User: The target is UPF0235 protein GTO27_12495, from a Candidatus Bathyarchaeota archaeon: MEIKQANRDVILKVYVKPRSRNFNLIFDGSDITISCREKPVKGKVNRELIRELSRLFHKEVELLSGSTSRKKTILIKHIEEHEVRRILLQSASSR

The starting binder is a nanobody, numbered sequentially along its chain: EVQLVESGGGLVQAGESLRLSCAASGSISGIKYMGWYRQPPGKQREGVAAIDSKDRTYYAESVKGRFAISKANAKNTVYLQMNSLRPEDTAVYYCKVDDEDGGYWGQGTQVTVSS

Co-folded model of the target and the binder:
Amino acid sequence: MEIKQANRDVILKVYVKPRSRNFNLIFDGSDITISCREKPVKGKVNRELIRELSRLFHKEVELLSGSTSRKKTILIKHIEEHEVRRILLQSASSR
Amino acid sequence: EVQLVESGGGLVQAGESLRLSCAASGSISGIKYMGWYRQPPGKQREGVAAIDSKDRTYYAESVKGRFAISKANAKNTVYLQMNSLRPEDTAVYYCKVDDEDGGYWGQGTQVTVSS
């Protein structure tokens, strides 16, 4: 998946794993994988995703596509790509 | 096309230092980020450090304060100074260069830290 600047916003393509012990984000240099705690029912994973990403980036976050898919496209508003990359690197769990 | 060669890996004792180098050759214009990723034995590859075209530096929390990234623009080379090494820093270290079209990966250099 990838990170792209779109005007004043950043688009992320992510793969989501529901039913995880903890919310976690891993960027391995090529792909972004997000583990969510919620079950994949009634939009719970999508709401957790938006809430946790908004908290992580301190920006408004929208789900652009993939509401019923593990492959999702996310918009982070009013942020630069370099800031997103910084946060992804700093928040990655090494263990 | 950009080609990357890492060097500087090896076997060291815990608490010691190593310096990794990554030299980029070929068409080098348009580089946005240069950095280091590592893959510990049996684990997923993870980010270590990066430097951008405005010399901003970025570090994984696990290495902050111990590792320092730098570059020599005249040589198209990025360096990773690794101090106070720990056994958990044992991994294959990969150089990566990101341009507008994607990224280029080095072949990797082994770093082994024994206690």

Model: Nothing here is measured in a lab; both structures and outcomes are computer predictions.

User: Binder Tyr33 rests against the target's His82 and Arg85, hydrogen-bonding to the His82 backbone. Binder Ala50 grazes target Leu89, and binder Tyr59 grazes Leu89 and Gln90. What do Y33V, A50G and Y59H do to binding?

Model: They greatly weaken predicted binding, and no reliable complex emerges. Valine lacks tyrosine's reach and hydroxyl, a plausible cause, though three replacements share the blame.

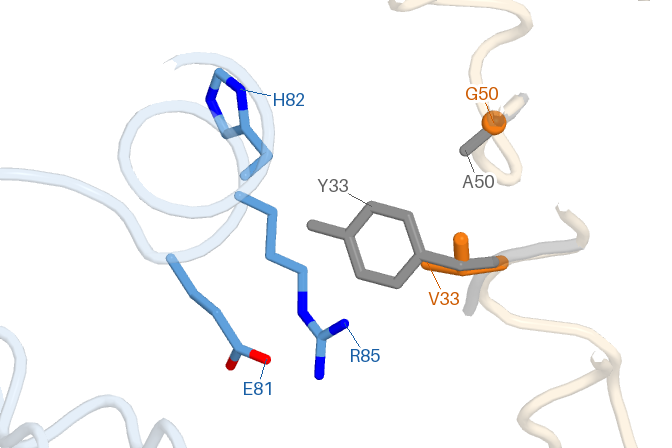
Y33V and A50G laid onto the starting pose near Glu81, His82 and Arg85, with old side chains gray, new ones orange and target residues blue. In every panel, a dashed line is a polar contact in that particular model; the text counts only contacts that most of the models share.

User: Binder Arg56 lies against target His82, and binder Tyr58 against target Arg86. Does a variant with Y33R, R56Q and Y58W lose or gain affinity?

Model: It loses much of its predicted affinity and has no dependable pose. Arg33 would bring positive charge near target Arg85, which may contribute.

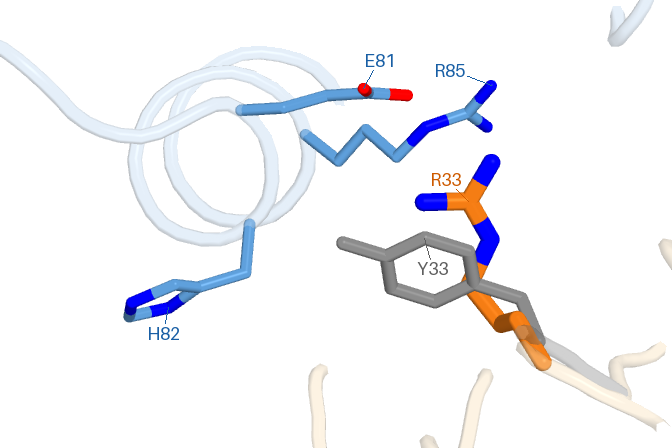
Y33R laid onto the starting pose near target Glu81, His82 and Arg85.

User: Binder Lys96 touches target Gly29 and hydrogen-bonds to its backbone. Should Y33D, Y58G and K96Y bind worse than the start?

Model: Yes, far worse in the prediction, with no trustworthy placement. Aspartate might complement target Arg85, but this variant removes two contacting rings and the lysine's hydrogen bond donor together.

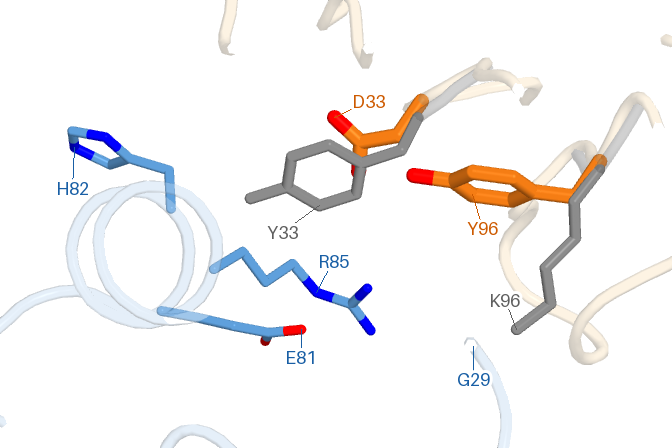
Y33D and K96Y laid onto the starting pose near target Gly29, Glu81, His82 and Arg85.

User: Binder Ala50 only brushes target Leu89, while binder Asp98 forms a salt bridge with target Arg85. What do A50L and D98E do to affinity?

Model: They raise predicted affinity, and this variant becomes the template for further replacements. Leu50 lies against Arg85, Glu98 keeps the salt bridge, and the binder's Arg56 and Tyr58 gain hydrogen bonds to target His82. Leucine probably fills space that alanine leaves open, although neither replacement is tested alone.

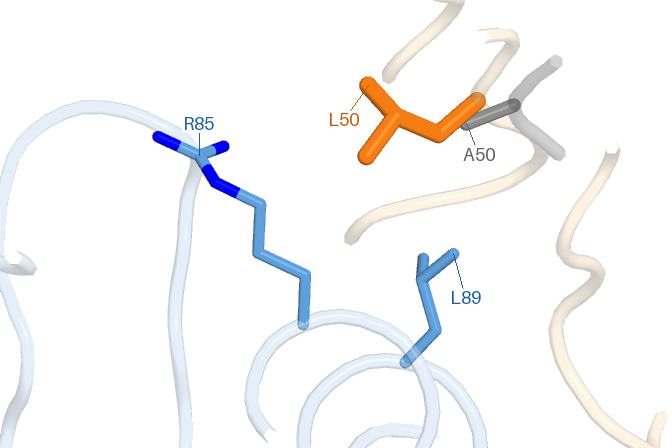
A50L beside target Arg85 and Leu89.

User: Binder Arg56 and Tyr58 now hydrogen-bond to target His82, and binder Lys96 to the target's Gly29 backbone. How do R56P, Y58E and K96H affect binding?

Model: They weaken modelled binding. Glu58 keeps the tyrosine's contacts, but Pro56 and His96 hardly reach their partners, and binder Glu98 sits near the like-charged target Glu81. The lost hydrogen bonds are a likely cost.

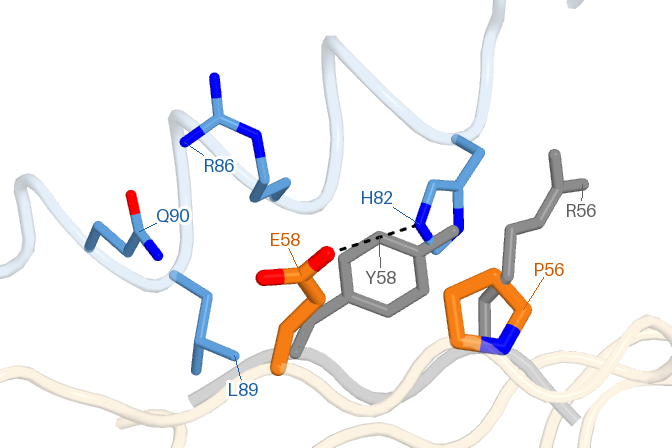
Y58E and R56P near target His82, Arg86, Leu89 and Gln90.

User: Binder Thr57 and Gly102 have no lasting target contact. Is affinity lost or gained with T57P and G102D?

Model: Neither, by the prediction, so the template stays. Pro57 remains clear of the target and Asp102 just brushes its Met1. The binder's Tyr33, Ala60 and Glu98 pick up contacts with target Glu81, Leu89 and Met1 respectively, without evident benefit.

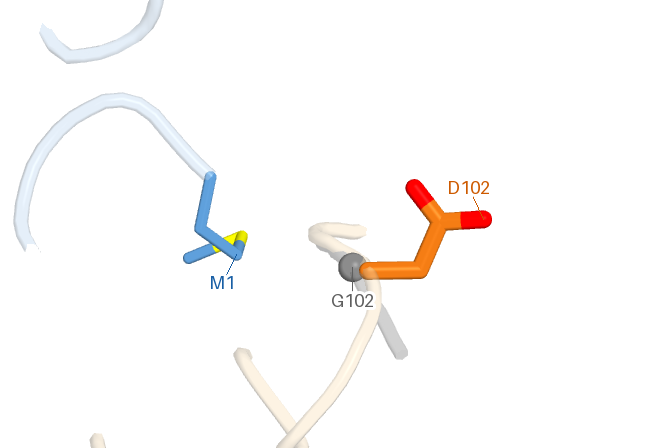
G102D beside target Met1.

User: Take T57P and G102D again, adding Y58L. Binder Tyr58 hydrogen-bonds to target His82 and leans on His82 and Arg86. Should this bind worse than the template?

Model: No, it is predicted to bind better, and all three replacements enter the template. Leu58 nestles against His82, Arg85 and Arg86. The binder's Tyr33 and Asp52 gain hydrogen bonds to His82, while its Arg56 loses one. Since the other two replacements are neutral together, Y58L makes the difference in this setting. A smaller side chain may let its neighbors settle around the histidine.

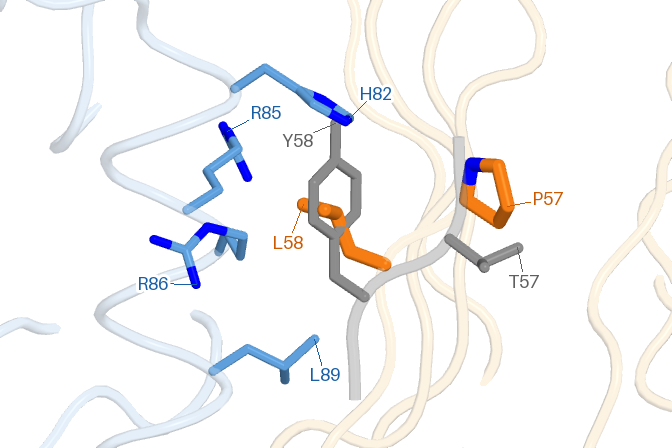
Y58L and T57P near target His82, Arg85, Arg86 and Leu89.

User: Binder Leu58 now spans those three target residues, and binder Glu98 pairs with Arg85. What happens to affinity with L58F and E98D?

Model: Predicted affinity falls. Asp98 keeps the salt bridge and touches target Met1, but Phe58 loses Arg85. The binder's Tyr33 and Asp52 lose their hydrogen bonds to His82, though Arg56 regains its own. The ring may disturb the fit around His82.

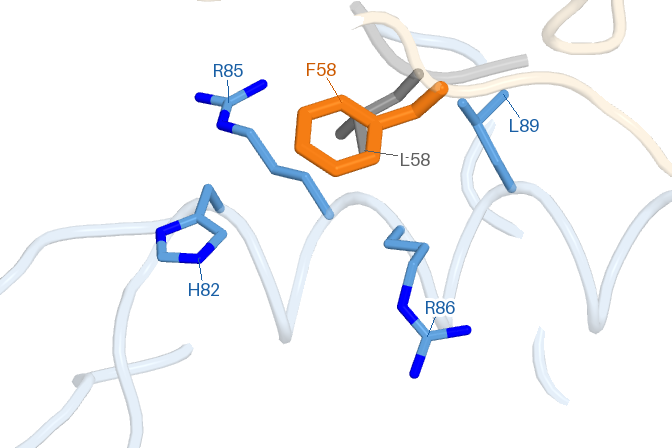
L58F near target His82, Arg85, Arg86 and Leu89.

User: Binder Tyr33 hydrogen-bonds to target His82 and covers it and Arg85, while binder Pro57 skims His82. What do Y33Q and P57N do to binding?

Model: They sharply weaken predicted binding, leaving no credible pose. Glutamine can hydrogen-bond but has no broad flat face, suggesting that the ring matters, though P57N may contribute.

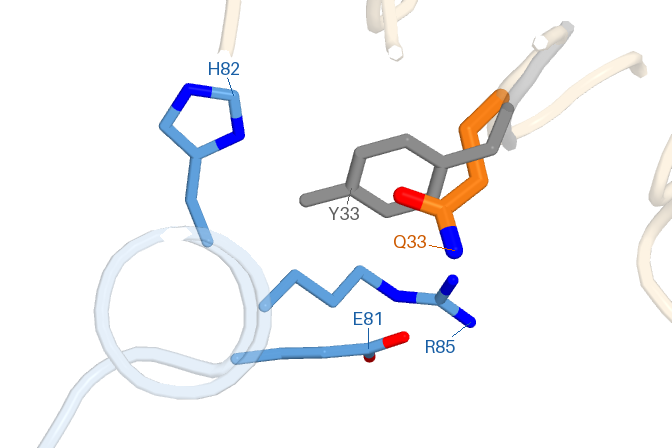
Y33Q laid onto the template's pose near target Glu81, His82 and Arg85.

User: Binder Leu50 and Leu58 both meet target Arg85, and binder Asp102 grazes target Met1. Does the L50A, L58F, D102G variant lose or gain affinity?

Model: The predicted loss is large. Ala50 only brushes target Leu89, and Gly102 has no steady contact. Phe58 keeps the leucine's contacts and adds Leu89, yet binder Tyr33 loses its hold on His82, and binder Gln44 leaves target Ile26. The two leucines may help position Tyr33.

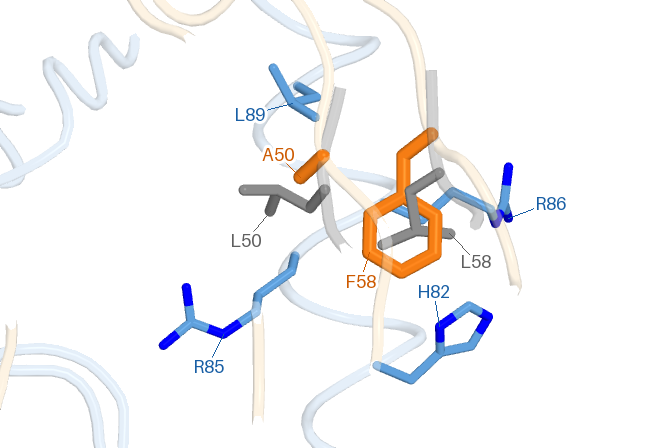
L58F and L50A near target His82, Arg85, Arg86 and Leu89.

User: Binder Ser29 makes no regular target contact. Should S29G with L50A and L58F bind worse than the template?

Model: Yes, it is expected to bind far worse. Binder Gly29 stays off the target, neither Ala50 nor Phe58 rests on Arg85, and Tyr33 again loses its hydrogen bond to His82. The shared loss of both leucines is the likeliest explanation.

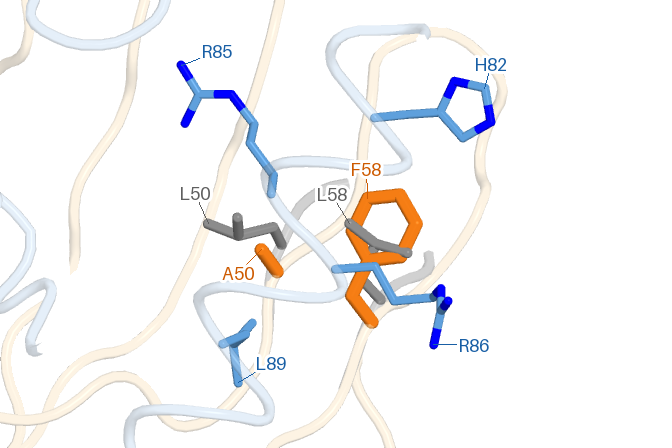
L58F and L50A, from the variant carrying S29G, near target His82, Arg85, Arg86 and Leu89.

User: Binder Glu98 pairs with target Arg85, Asp102 skims target Met1, and Gly103 has no steady partner. What do E98D, D102Q and G103R do to affinity?

Model: Predicted affinity holds steady, and the template is kept. Asp98 preserves the salt bridge, and Gln102 still skims Met1. Arg103 reaches the target's Met1, Glu2 and Ser30, making a salt bridge with Glu2 and a hydrogen bond to the Ser30 backbone. Binder Lys96, however, comes near the like-charged Arg85, which may offset those gains.

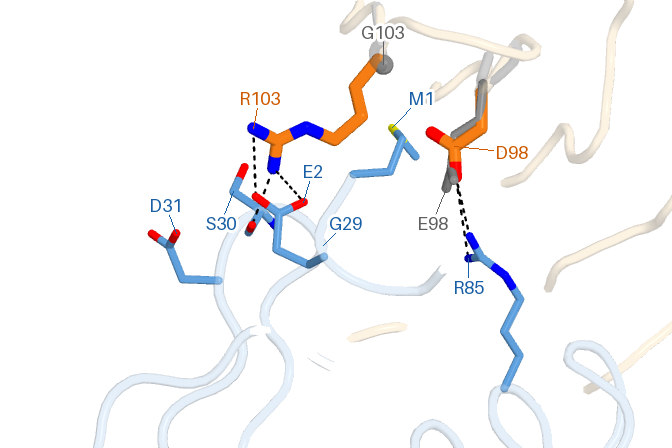
G103R and E98D near target Met1, Glu2, Ser30 and Arg85.

User: Binder Lys32 forms a salt bridge with target Glu81. How does binding respond to K32R, together with L50F at the Arg85 contact and G103L at the unengaged glycine?

Model: It weakens in the prediction. Arg32 keeps the bridge, but both it and binder Lys96 lie near the target's positive Arg85. Phe50 meets target Leu89 instead of Arg85, and Leu103 touches target Met1. Repulsion and the lost leucine contact are both plausible causes.

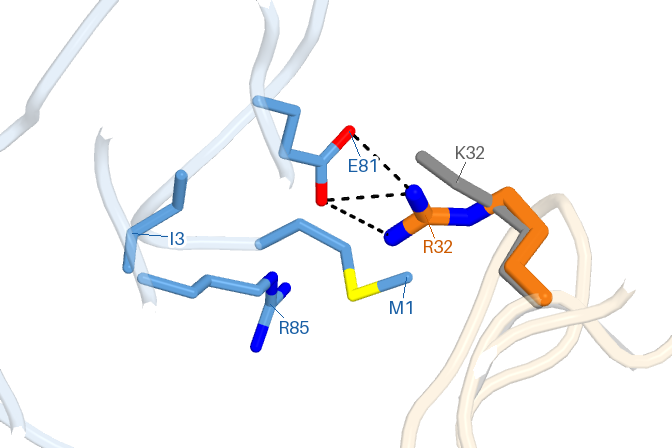
K32R near target Glu81 and Arg85.

User: Binder Leu50 rests on target Arg85, and binder Pro57 skims His82. Do L50A and P57T lose or gain affinity?

Model: They lose predicted affinity. Thr57 skims His82 just as proline does, but Ala50 has no steady contact, and the binder's Tyr33 and Asp52 loosen their hold on His82. This suggests that Leu50 supports its neighbors.

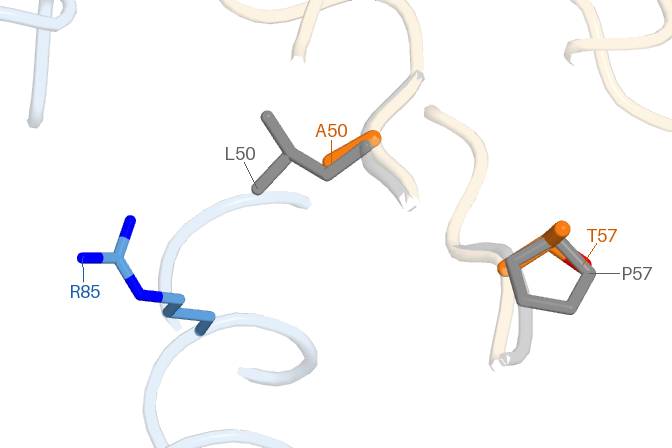
L50A and P57T with target Arg85.

User: Binder Tyr33 and Asp52 hydrogen-bond to target His82, and Leu58 lies against it. Should Y33H, D52Y and L58I bind worse?

Model: Yes, far worse by the prediction, with no convincing pose. Three partners of His82 change in size or shape at once, so their effects cannot be separated.

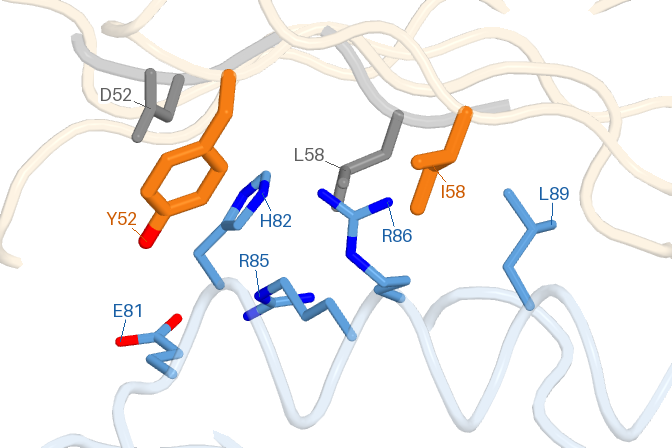
L58I and D52Y near target Glu81, His82, Arg85, Arg86 and Leu89.

User: Binder Lys32 pairs with target Glu81, and binder Arg56 leans on target His82. What do K32N and R56Q do to affinity?

Model: They lower predicted affinity. Gln56 still leans on His82, whereas the short, neutral Asn32 loses steady contact. The missing salt bridge is the probable cost.

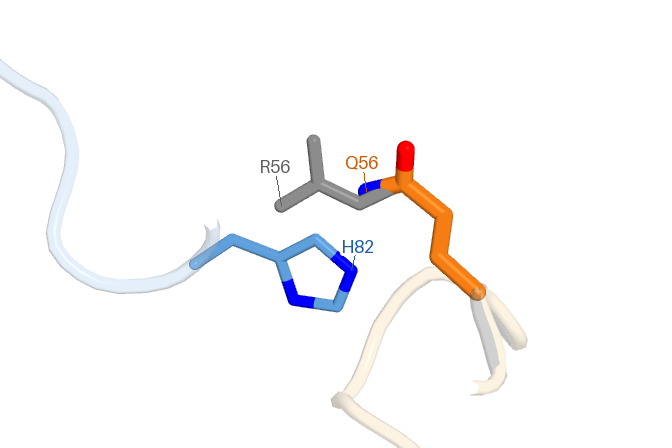
R56Q beside target His82.

User: Binder Pro57 grazes target His82, Lys96 hydrogen-bonds to the target's Gly29 backbone, and Asp99 has no steady contact. What do P57H, K96Y and D99I do to binding?

Model: They greatly weaken modelled binding. His57 and Ile99 stay off the target, and Tyr96 only brushes Gly29. Binder Tyr33 loses His82, Leu50 loses Arg85, and binder Lys32 nears that positive arginine. A bulky ring replacing the lysine may unsettle the whole interface.

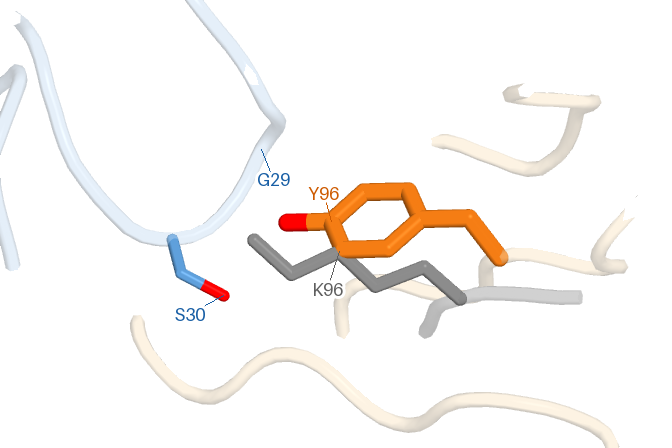
K96Y near target Gly29 and Ser30.

User: Which design is best overall?

Model: The template carrying A50L, T57P, Y58L, D98E and G102D, which is predicted to bind far better than the start, with a confidently modelled interface: EVQLVESGGGLVQAGESLRLSCAASGSISGIKYMGWYRQPPGKQREGVALIDSKDRPLYAESVKGRFAISKANAKNTVYLQMNSLRPEDTAVYYCKVEDEDDGYWGQGTQVTVSS

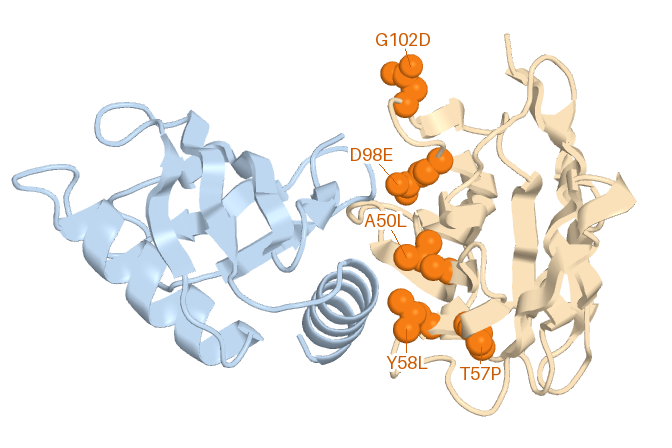
The final complex, with the target pale blue, the binder pale orange and side chains that differ from the start as orange spheres.

User: What does this target want from a binder?

Model: The predictions favor a close fit around the target's helical His82, Arg85 and Arg86. On the binder, that means tyrosine at 33, leucines at 50 and 58, and Asp52 hydrogen-bonding to His82. They also favor Lys32 opposite target Glu81, an acidic residue at 98 opposite Arg85, and Lys96 bonding to the target's Gly29 backbone. The binder's Tyr37, Arg45 and Trp105 hold the target's Asp28 to Ser30 loop, but are never varied.

The predictions argue against replacing Tyr33 or Lys96, putting alanine or phenylalanine at 50, placing a ring at 58, or adding positive charge near Arg85, although most of this evidence comes from combined replacements. Extra contacts around target Met1 bring no clear predicted gain.